# Antibody Fv variants against a RidA family protein

The target was a RidA family protein from a Solirubrobacterales bacterium.

Target sequence: MNGITEVRSDALSPPRGSFSQAIKVPAGAELLFVSGLTARDREGATMGIGDIALQTETILKNLRRLLADAGSSLAEVVKLTLFVCDLERSPEVYAVRAHYFEKPYPASSMVGITRLVSPDQLIEIEAIAVVSGS

Starting Fv, numbered sequentially along each chain: VH: QVQLKQSGAELMKPGASVKISCKATGYTFKSFFLEWVKQRPGHGLEWIGEIVLKYDKTNYNEKFKGKATLTADTSSNTAYMQLSSLTSEDSAVYYCARAEQRSSSGVVSEVVDFWGQGTSVTVSS VL: DIQLTQSPASLSASVGETVTITCRASGNIQKMLAWYQQKQGKSPQLLVYNANSLEDGVPSRFSGSGSGTQYSLKINSLQPEDFGNYYCQHDVEGTWTFGGGTKLELK

This is the structural model for those sequences.
């Protein structure tokens, strides 16, 4: 898979979700750093107000298109960071995310935060991907 | 002026392979996904997979992994679908189609806004 | 994957009647549902997106509704050009799923 390698260590507990403990990329890989995305349409309007699952879906659809414009794909995402305003709703985020990623899963952090830039934004996701030649 | 032009009908023998083309004209291909859809007589529509025409990046319906292979020639704006190990179950009309986003009422989805004319593949029994 | 079940599979109606076609999802698709019309011998055409939004150029006698797992397409005052097949579709889960279709025939 494009030289991307999952790294597992018995020193850590097994992952309890769609993430890897670590991902190794080969020397010389072209990296794509994706700014944090929120659930906006092309006009900048927030989608899925009050609905974190719909906001997650929107972000991942936008991420997929952004990656495609860069010659990358969701399969080439190596790191996710998810900023979530209400961690009690994190199961809704995990449920959506599990459908967009396959093994080897990205390395991942999910953290709770007080608020995002706009009060109707419930989640922000940033990513790092590899751009593989095709 | 958007157009997706597919190759002509194919009559094939069981076990053979067939390659269908889809040429895209009349639009920019930026942020562009081309979908492939199967329609059997008397059955509904079935998504096969998609390709980013510019970068030859693909995503498949699990059911069609190993059956369908999607490729692109970026210099000619042409996508291809190859079907391998043909059986009578592969007799269908096959469409290429442009995926595009639509947003309204707080929802964003991917839809098909343009379809090719379809390519009939018939596998003799 | 979230499956789509359309009903009825076929429907006979007269010009001027109002008909409703349904699409049931096996899980929540959050209004990410589209409707397509396919006339005999032609490619499908987008009618409705995001459950209830009309594509440009689609007559207002078409309307979509629904949320969660239940969705409907309503055609008021059927015209001769409305007969054909109708399909629902979602793109939830990063894949595309179509319903089995509804054939609308002239009575």
């Amino acid at each position: 898979m494009n030289g991307i390698t999952e790294v597992r260590s018995d020193a850590l507990s097994p992952p309890r979700g769609s993430f890897s403990q670590a991902i190794k990329v080969p020397a010389g890989a072209e990296l794509l750093f994706v700014s944090g995305l929120t659930a906006r349409d092309r006009e900048g309007a927030t989608m899925g107000i009050g609905d974190i699952a719909l906001q997650t879906e929107t972000i991942l659809k936008n991420l997929r298109r952004l990656l495609a414009d860069a010659g990358s794909s969701l399969a080439e995402v190596v790191k996710l960071t998810l900023f979530v305003c209400d961690l009690e709703r994190s199961p809704e985020v995990y449920a959506v995310r599990a459908h967009y990623f396959e093994k080897p899963y990205p390395a991942s952090s999910m953290v709770g935060i007080t608020r995002l830039v706009s009060p109707d934004q419930l989640i922000e996701i940033e990513a790092i991907a590899v751009v593989s030649g095709s | 002026q958007v157009q997706l032009k597919q190759s002509g009908a194919e009559l094939m023998k069981p076990g053979a392979s067939v390659k269908i083309s889809c040429k895209a004209t009349g639009y920019t291909f930026k942020s562009f996904f081309l979908e492939w859809v199967k329609q059997r007589p008397g059955h509904g529509l079935e998504w096969i997979g998609e390709i980013v025409l510019k970068y030859d990046k693909t995503n498949y319906n699990e059911k069609f992994k190993g059956k369908a292979t999607l490729t692109a020639d970026t210099s000619s704006n042409t996508a291809y679908m190859q079907l391998s190990s043909l059986t009578s179950e592969d007799s269908a009309v096959y469409y290429c189609a442009r995926a595009e986003q639509r947003s309204s009422s707080g929802v964003v989805s991917e839809v098909v806004d343009f379809w090719g004319q379809g390519t009939s593949v018939t596998v003799s029994s | 994957d979230i499956q789509l079940t359309q009903s009825p599979a076929s429907l006979s109606a007269s010009v001027g009647e109002t008909v409703t076609i349904t699409c049931r999802a096996s899980g929540n698709i959050q209004k990410m549902l589209a409707w397509y019309q396919q006339k005999q011998g032609k490619s499908p055409q987008l009618l409705v997106y995001n459950a209830n939004s009309l594509e440009d150029g689609v007559p207002s006698r078409f309307s979509g509704s629904g949320s969660g797992t239940q969705y409907s397409l309503k055609i008021n005052s059927l015209q001769p050009e409305d007969f054909g097949n109708y399909y629902c579709q979602h793109d939830v889960e990063g894949t595309w799923t179509f319903g089995g279709g509804t054939k609308l025939e002239l009575k």

All structures and binding effects described here were predicted by computation, and none was measured.

## Heavy-chain loops around target Arg64 and Arg65

The first variant put leucine in place of heavy-chain Phe33, asparagine in place of heavy-chain Ser103 and alanine in place of heavy-chain Glu110. Phe33 had rested on target Arg64, Arg65 and Ala68, Ser103 had hydrogen-bonded to target Asp41, and Glu110 had formed salt bridges with both arginines. The variant came out far behind the starting design in the prediction, with no reliable binding pose. Losing an aromatic ring and a negative charge beside the arginines may have hurt, but no mutation could be singled out.

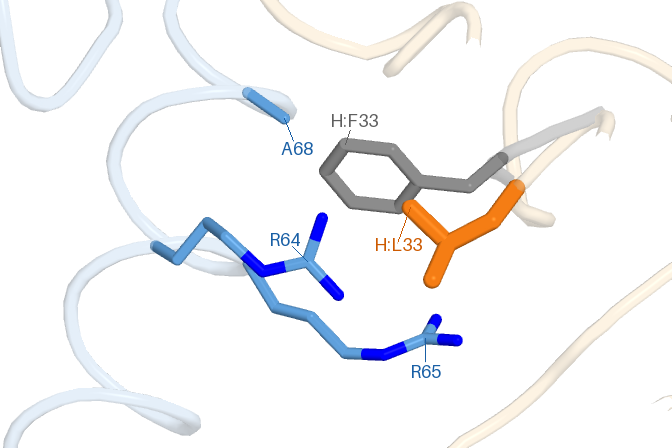
Leucine in place of heavy-chain Phe33, overlaid on the earlier pose, with the old side chain gray, the new one orange and target Arg64, Arg65 and Ala68 blue. The close-ups each come from a single predicted structure, whose polar contacts are dashed; the text goes by what most predictions agree on, which may be fewer bonds.

Again from the starting design, alanine went in place of heavy-chain Ser31 and tryptophan in place of heavy-chain Phe33. The serine had hydrogen-bonded to target Asp69, next to the patch under the phenylalanine. This variant was expected to be a weaker binder. Trp33 covered the same target residues, but Ala31 only grazed target Arg65, and heavy-chain Tyr55 and Lys57 lost hydrogen bonds. The lost polar contacts were a plausible cause, though either mutation could have contributed.

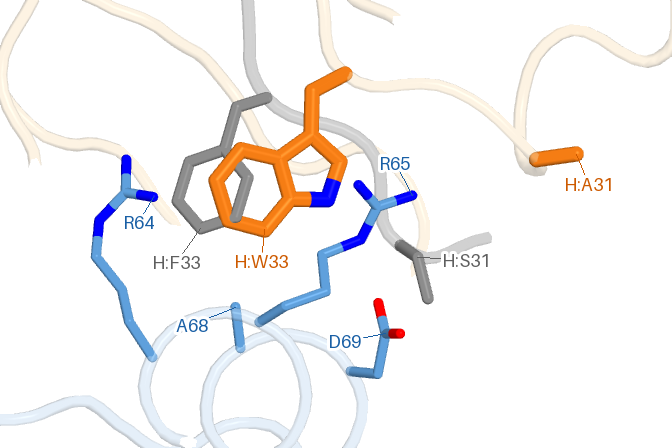
Tryptophan in place of heavy-chain Phe33 and alanine in place of heavy-chain Ser31, with target Arg64, Arg65, Ala68 and Asp69.

Phenylalanine was tried in place of heavy-chain Gln101, which lay against target Arg65. The prediction put it far behind the running best. No dependable pose emerged, so it could only be inferred that this charged patch suited a flexible amide better than a rigid, nonpolar ring.

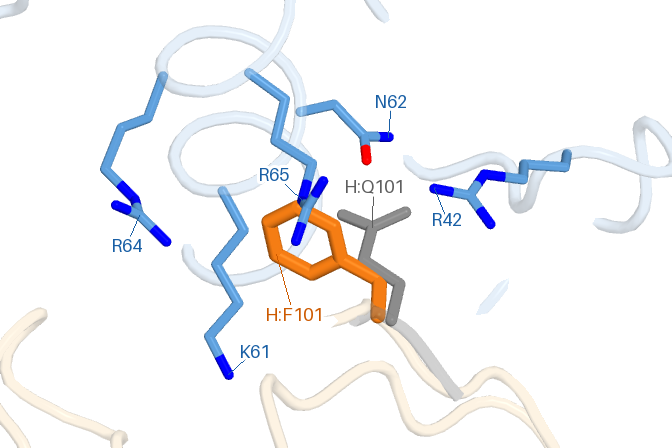
Phenylalanine in place of heavy-chain Gln101, overlaid on the earlier pose near target Arg42, Asn62 and Arg65.

The next variant had proline in place of both heavy-chain Glu50 and Tyr55, and asparagine in place of heavy-chain Gln101. These had, respectively, paired with target Arg64, covered target Ala68 through Gly71, and leaned on target Arg65. A much weaker binder was expected, and the complex could not be placed with confidence. The prolines may have distorted CDR-H2 besides removing a salt bridge, but their effect was inseparable from the asparagine's.

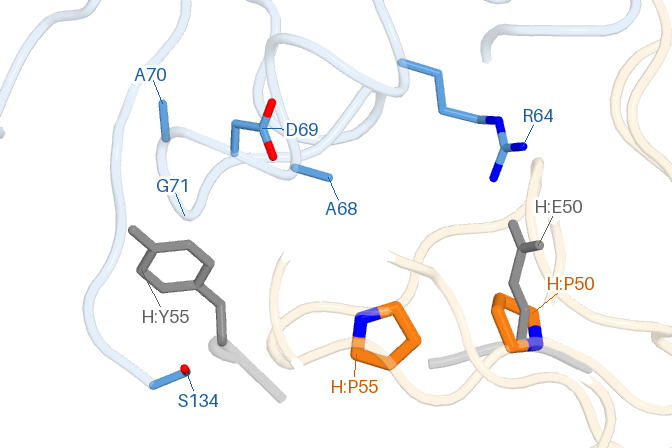
Proline in place of heavy-chain Tyr55 and Glu50, overlaid on the earlier pose near target Arg64 and Ala68 through Gly71.

## The light-chain loops and CDR-H2

Threonine in place of heavy-chain Tyr55 was combined with glutamate in place of light-chain Asp91 and tryptophan in place of light-chain Gly94. The tyrosine had bonded to the backbone of target Asp69, the aspartate had paired with target Lys61, and the glycine had brushed target Tyr100. Predicted binding was about the same, and the starting design stayed. Glu91 kept the salt bridge, Trp94 reached target Arg64 and Thr55 touched target Gly71, while heavy-chain Lys57 lost its pairing with target Glu76. Gains and losses may have cancelled.

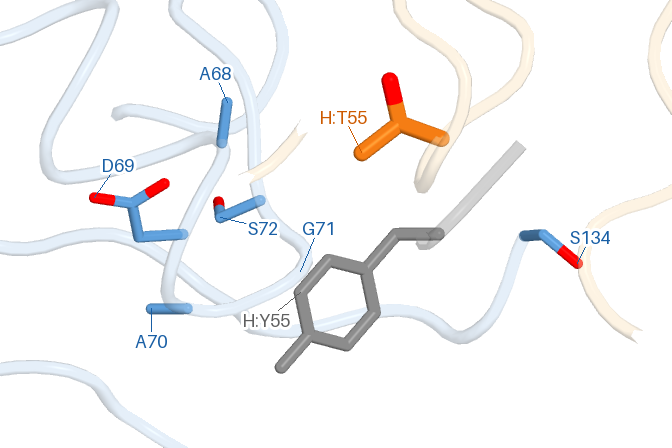
Threonine in place of heavy-chain Tyr55, with target Ala68 through Ser72 and Ser134.

Isoleucine alone then went in place of light-chain Gly94, at the fringe of target Tyr100. It came out far behind in the prediction and gave no trustworthy pose. Since tryptophan had been tolerated here alongside other mutations, size alone was a poor explanation. Isoleucine's branching close to the backbone may have strained the loop.

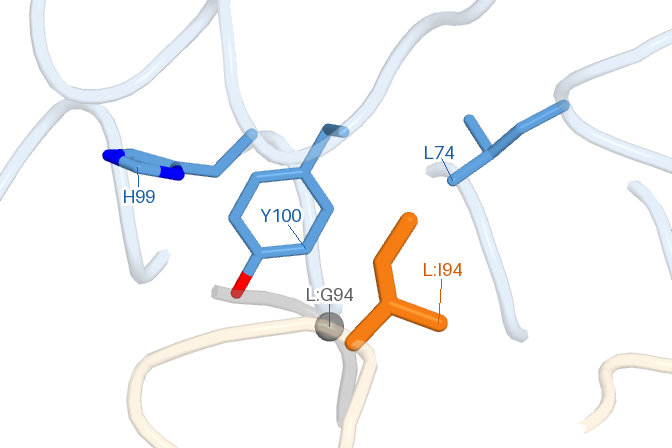
Isoleucine in place of light-chain Gly94, overlaid on the earlier pose near target Leu74, His99 and Tyr100.

Another variant put tyrosine in place of light-chain Gln30, which rested on target Leu54. It was expected to be a stronger binder and became the running best. Tyr30 lay against target Asp51 as well as Leu54, and a salt bridge appeared between heavy-chain Lys65 and target Glu102, although heavy-chain Glu62 also came near that acid. The ring probably covered the hydrophobic leucine better than an amide had.

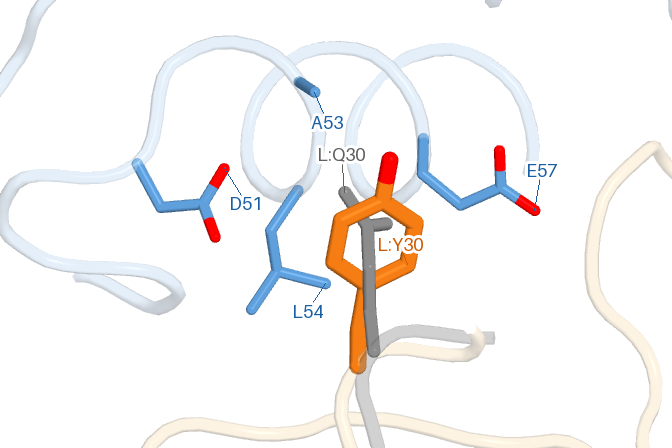
Tyrosine in place of light-chain Gln30, with target Asp51, Ala53, Leu54 and Glu57.

With that tyrosine carried forward, arginine went in place of heavy-chain Lys30, aspartate in place of heavy-chain Asn59 and lysine in place of light-chain Asp91. Lys30 had no lasting contact, Asn59 had skimmed target Arg64, and Asp91 had held target Lys61 by a salt bridge and a backbone hydrogen bond. In the prediction this variant fell far behind, without a settled pose. Repulsion between the new lysine and target Lys61 was a likely cause, though it was not tested alone.

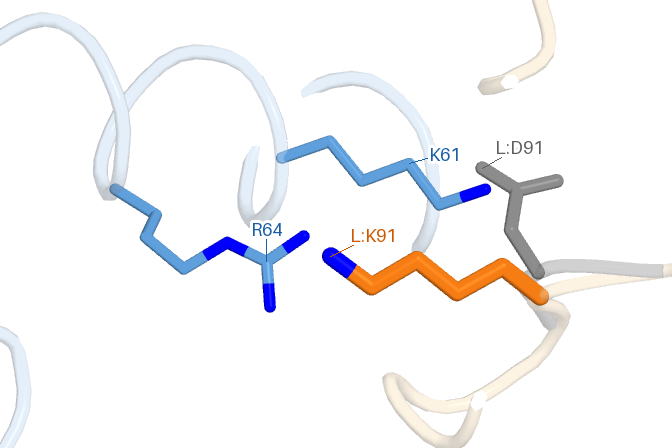
Lysine in place of light-chain Asp91, overlaid on the earlier pose near target Lys61 and Arg64.

Next came serine in place of heavy-chain Tyr55, which covered target Ala68 through Gly71, and leucine in place of light-chain Met32, which lay on target Glu57 and Lys61. The pair came out ahead in the prediction, and both were kept. Ser55 hydrogen-bonded to the backbone of target Ala68 and, through its own backbone, to target Ser134, while Leu32 made only glancing contact. A smaller residue may have let CDR-H2 settle differently, as heavy-chain Lys54 and Lys57 gained packing, but neither mutation could be credited alone.

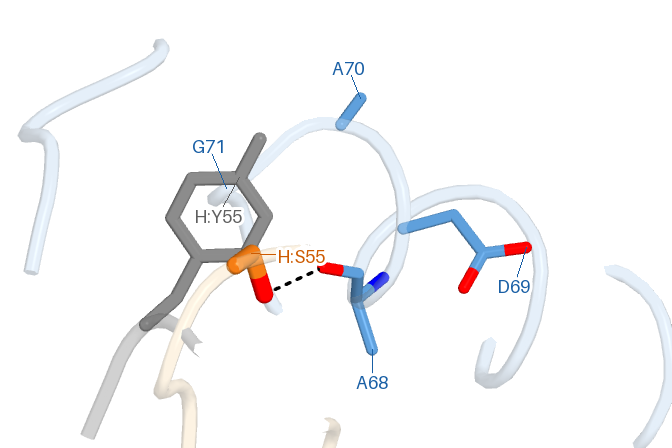
Serine in place of heavy-chain Tyr55, with target Ala68, Asp69, Ala70 and Gly71.

## Along the target helix from Leu54 to Asp69

Aspartate in place of heavy-chain Glu110 was tried with methionine back in place of light-chain Leu32. The glutamate had paired with target Arg65, and the leucine had just reached target Leu54 and Lys61. The variant came out level in the prediction and was not kept. Asp110 preserved the salt bridge, and Met32 again lay on target Glu57 and Lys61. This suggested that either acid and either hydrophobic residue could serve.

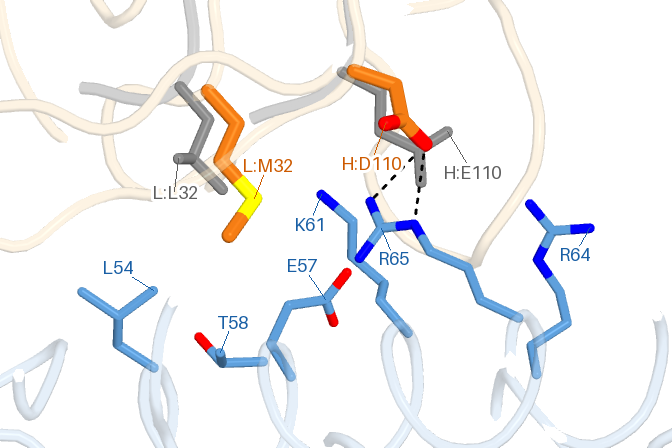
Methionine in place of light-chain Leu32 and aspartate in place of heavy-chain Glu110, with target Leu54, Glu57, Lys61 and Arg65.

The following variant had methionine in place of heavy-chain Ser55, aspartate in place of heavy-chain Ser109 and valine in place of light-chain Tyr30. Ser55 had bonded to target Ala68 and Ser134, Ser109 had grazed target Lys61, and Tyr30 had covered target Ala53 and Leu54. It was expected to be a far weaker binder, and its pose was uncertain. Giving up both the serine hydroxyl at position 55 and the aromatic ring may have been costly, though the aspartate could not be ruled out.

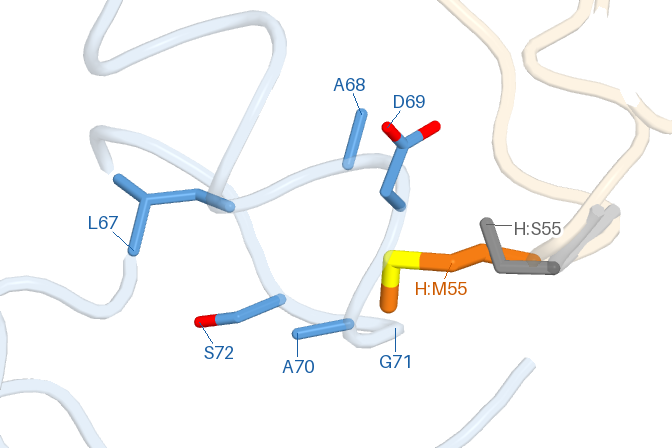
Methionine in place of heavy-chain Ser55, overlaid on the earlier pose near target Leu67 through Ser72.

Lysine went in place of heavy-chain Val52, which touched target Ala68. Expected binding hardly moved, so valine stayed. Lys52 kept that contact and added a salt bridge to target Asp69, while heavy-chain Lys54 lost its contact there. The new ion pair may have only repaid the cost of drawing its charges out of water.

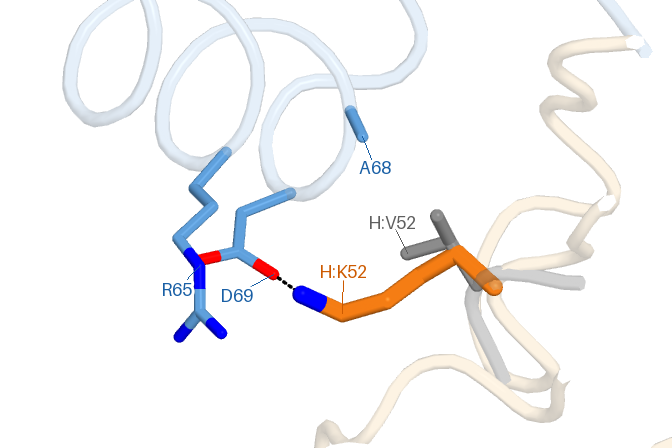
Lysine in place of heavy-chain Val52, with target Arg65, Ala68 and Asp69.

## CDR-H3, CDR-L3 and their surroundings

Glycine was tried in place of heavy-chain Ser103, which sat against target Asp41 and hydrogen-bonded to it. This left the variant far behind in the prediction. Gly103 made no lasting contact with the target. The hydroxyl probably anchored the long loop to the carboxylate, and glycine may also have made the loop floppier.

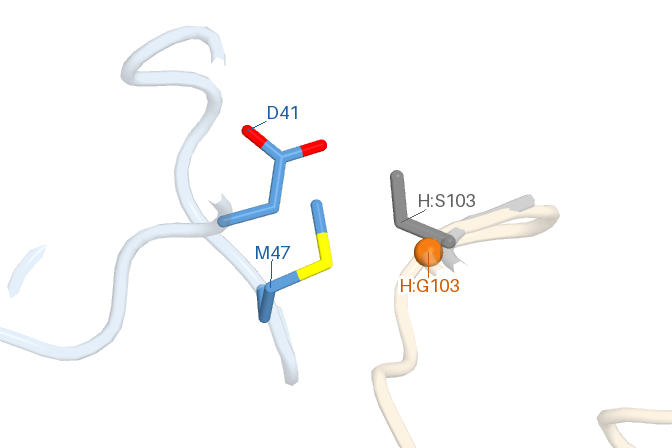
Glycine in place of heavy-chain Ser103, with target Asp41 and Met47.

Aspartate then went in place of light-chain Glu93, which hydrogen-bonded to target His99 and, through its backbone, to target Glu57. The prediction showed no clear difference, and glutamate remained. Asp93 still touched His99 but no longer bonded to it, gained a backbone hydrogen bond to target Tyr100, and brought its charge close to Glu57. These changes seemed to offset one another.

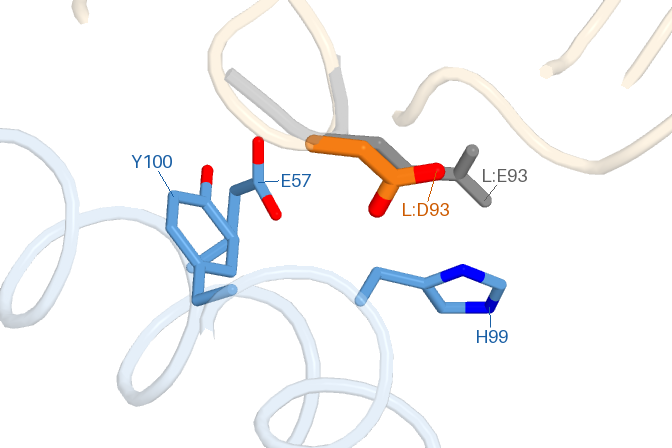
Aspartate in place of light-chain Glu93, with target Glu57, His99 and Tyr100.

A heavy-chain variant carried glycine in place of Asp56, tyrosine in place of Val107 and leucine in place of Val108. Asp56 had brushed target Ser134, Val107 had scarcely reached target Met47 and Leu54, and Val108 had rested on target Asp41 and Met47. It came out ahead in the prediction and became the running best. Tyr107 lay on target Leu54, and Leu108 fitted against target Met47 and Thr58, its backbone bonding to target Lys61. Gly56 made no steady contact, and heavy-chain Ser31 gained hydrogen bonds to target Ala68 and Asp69 as heavy-chain Ser55 lost its bond to Ala68. Fuller hydrophobic coverage was a plausible reason, although the mutations were never separated.

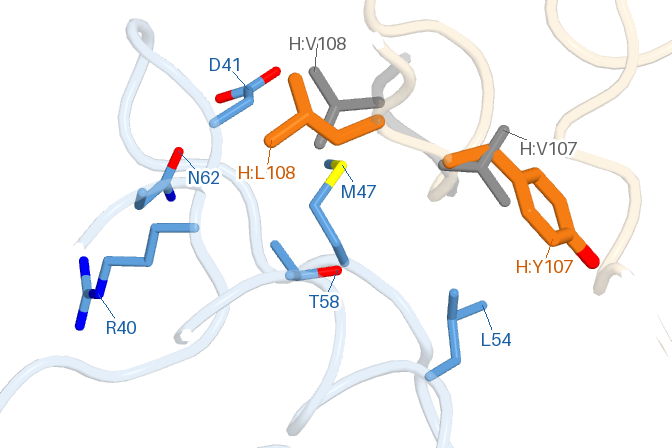
Leucine in place of heavy-chain Val108 and tyrosine in place of heavy-chain Val107, with target Asp41, Met47, Leu54 and Thr58.

On that background, glutamine went in place of heavy-chain Ala99, whose backbone hydrogen-bonded to target Arg65. The variant was expected to bind about equally well and was not adopted. Gln99 bonded to Arg65 through its side chain, but heavy-chain Glu100 lost its salt bridge to that arginine, which had apparently just changed partners.

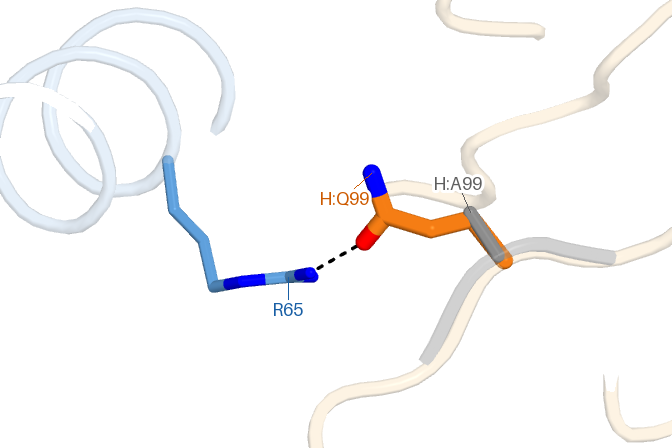
Glutamine in place of heavy-chain Ala99, with target Arg65.

## The whole interface

The best design overall carried heavy-chain Ser55, Gly56, Tyr107 and Leu108 with light-chain Tyr30 and Leu32. It was expected to be a much stronger binder than the starting design, and its interface was modelled with confidence.

Final sequence: VH: QVQLKQSGAELMKPGASVKISCKATGYTFKSFFLEWVKQRPGHGLEWIGEIVLKSGKTNYNEKFKGKATLTADTSSNTAYMQLSSLTSEDSAVYYCARAEQRSSSGYLSEVVDFWGQGTSVTVSS VL: DIQLTQSPASLSASVGETVTITCRASGNIYKLLAWYQQKQGKSPQLLVYNANSLEDGVPSRFSGSGSGTQYSLKINSLQPEDFGNYYCQHDVEGTWTFGGGTKLELK

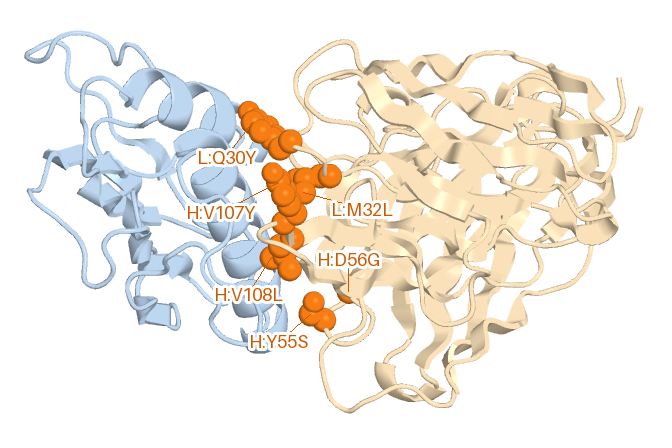
The final complex, with the target pale blue, the binder pale orange and the side chains that differ from the start as orange spheres.

The predictions favored acidic side chains facing the target's basic residues: light-chain Asp91 at target Lys61, heavy-chain Glu50 at target Arg64, and heavy-chain Glu100 and Glu110 at target Arg65. Charge seemed to matter more than length at light-chain 91 and heavy-chain 110. Nearby, they favored keeping heavy-chain Phe33 and Gln101 against target Arg65, and the hydroxyls of heavy-chain Ser31 and especially Ser103 at target Asp69 and Asp41, respectively.

Around target Leu54 and Met47, the predictions favored aromatic or larger hydrophobic residues, most clearly light-chain Tyr30. Heavy-chain Tyr107 and Leu108 were supported only in combination with other mutations, as was a small polar residue at heavy-chain 55. Added polar contacts that displaced existing contacts brought no predicted gain.

The clearest choices to avoid were phenylalanine at heavy-chain 101, glycine at heavy-chain 103 and isoleucine at light-chain 94. On evidence from combined mutations, the predictions also disfavored prolines in CDR-H2 and removing or reversing the charges that faced the target's basic helix.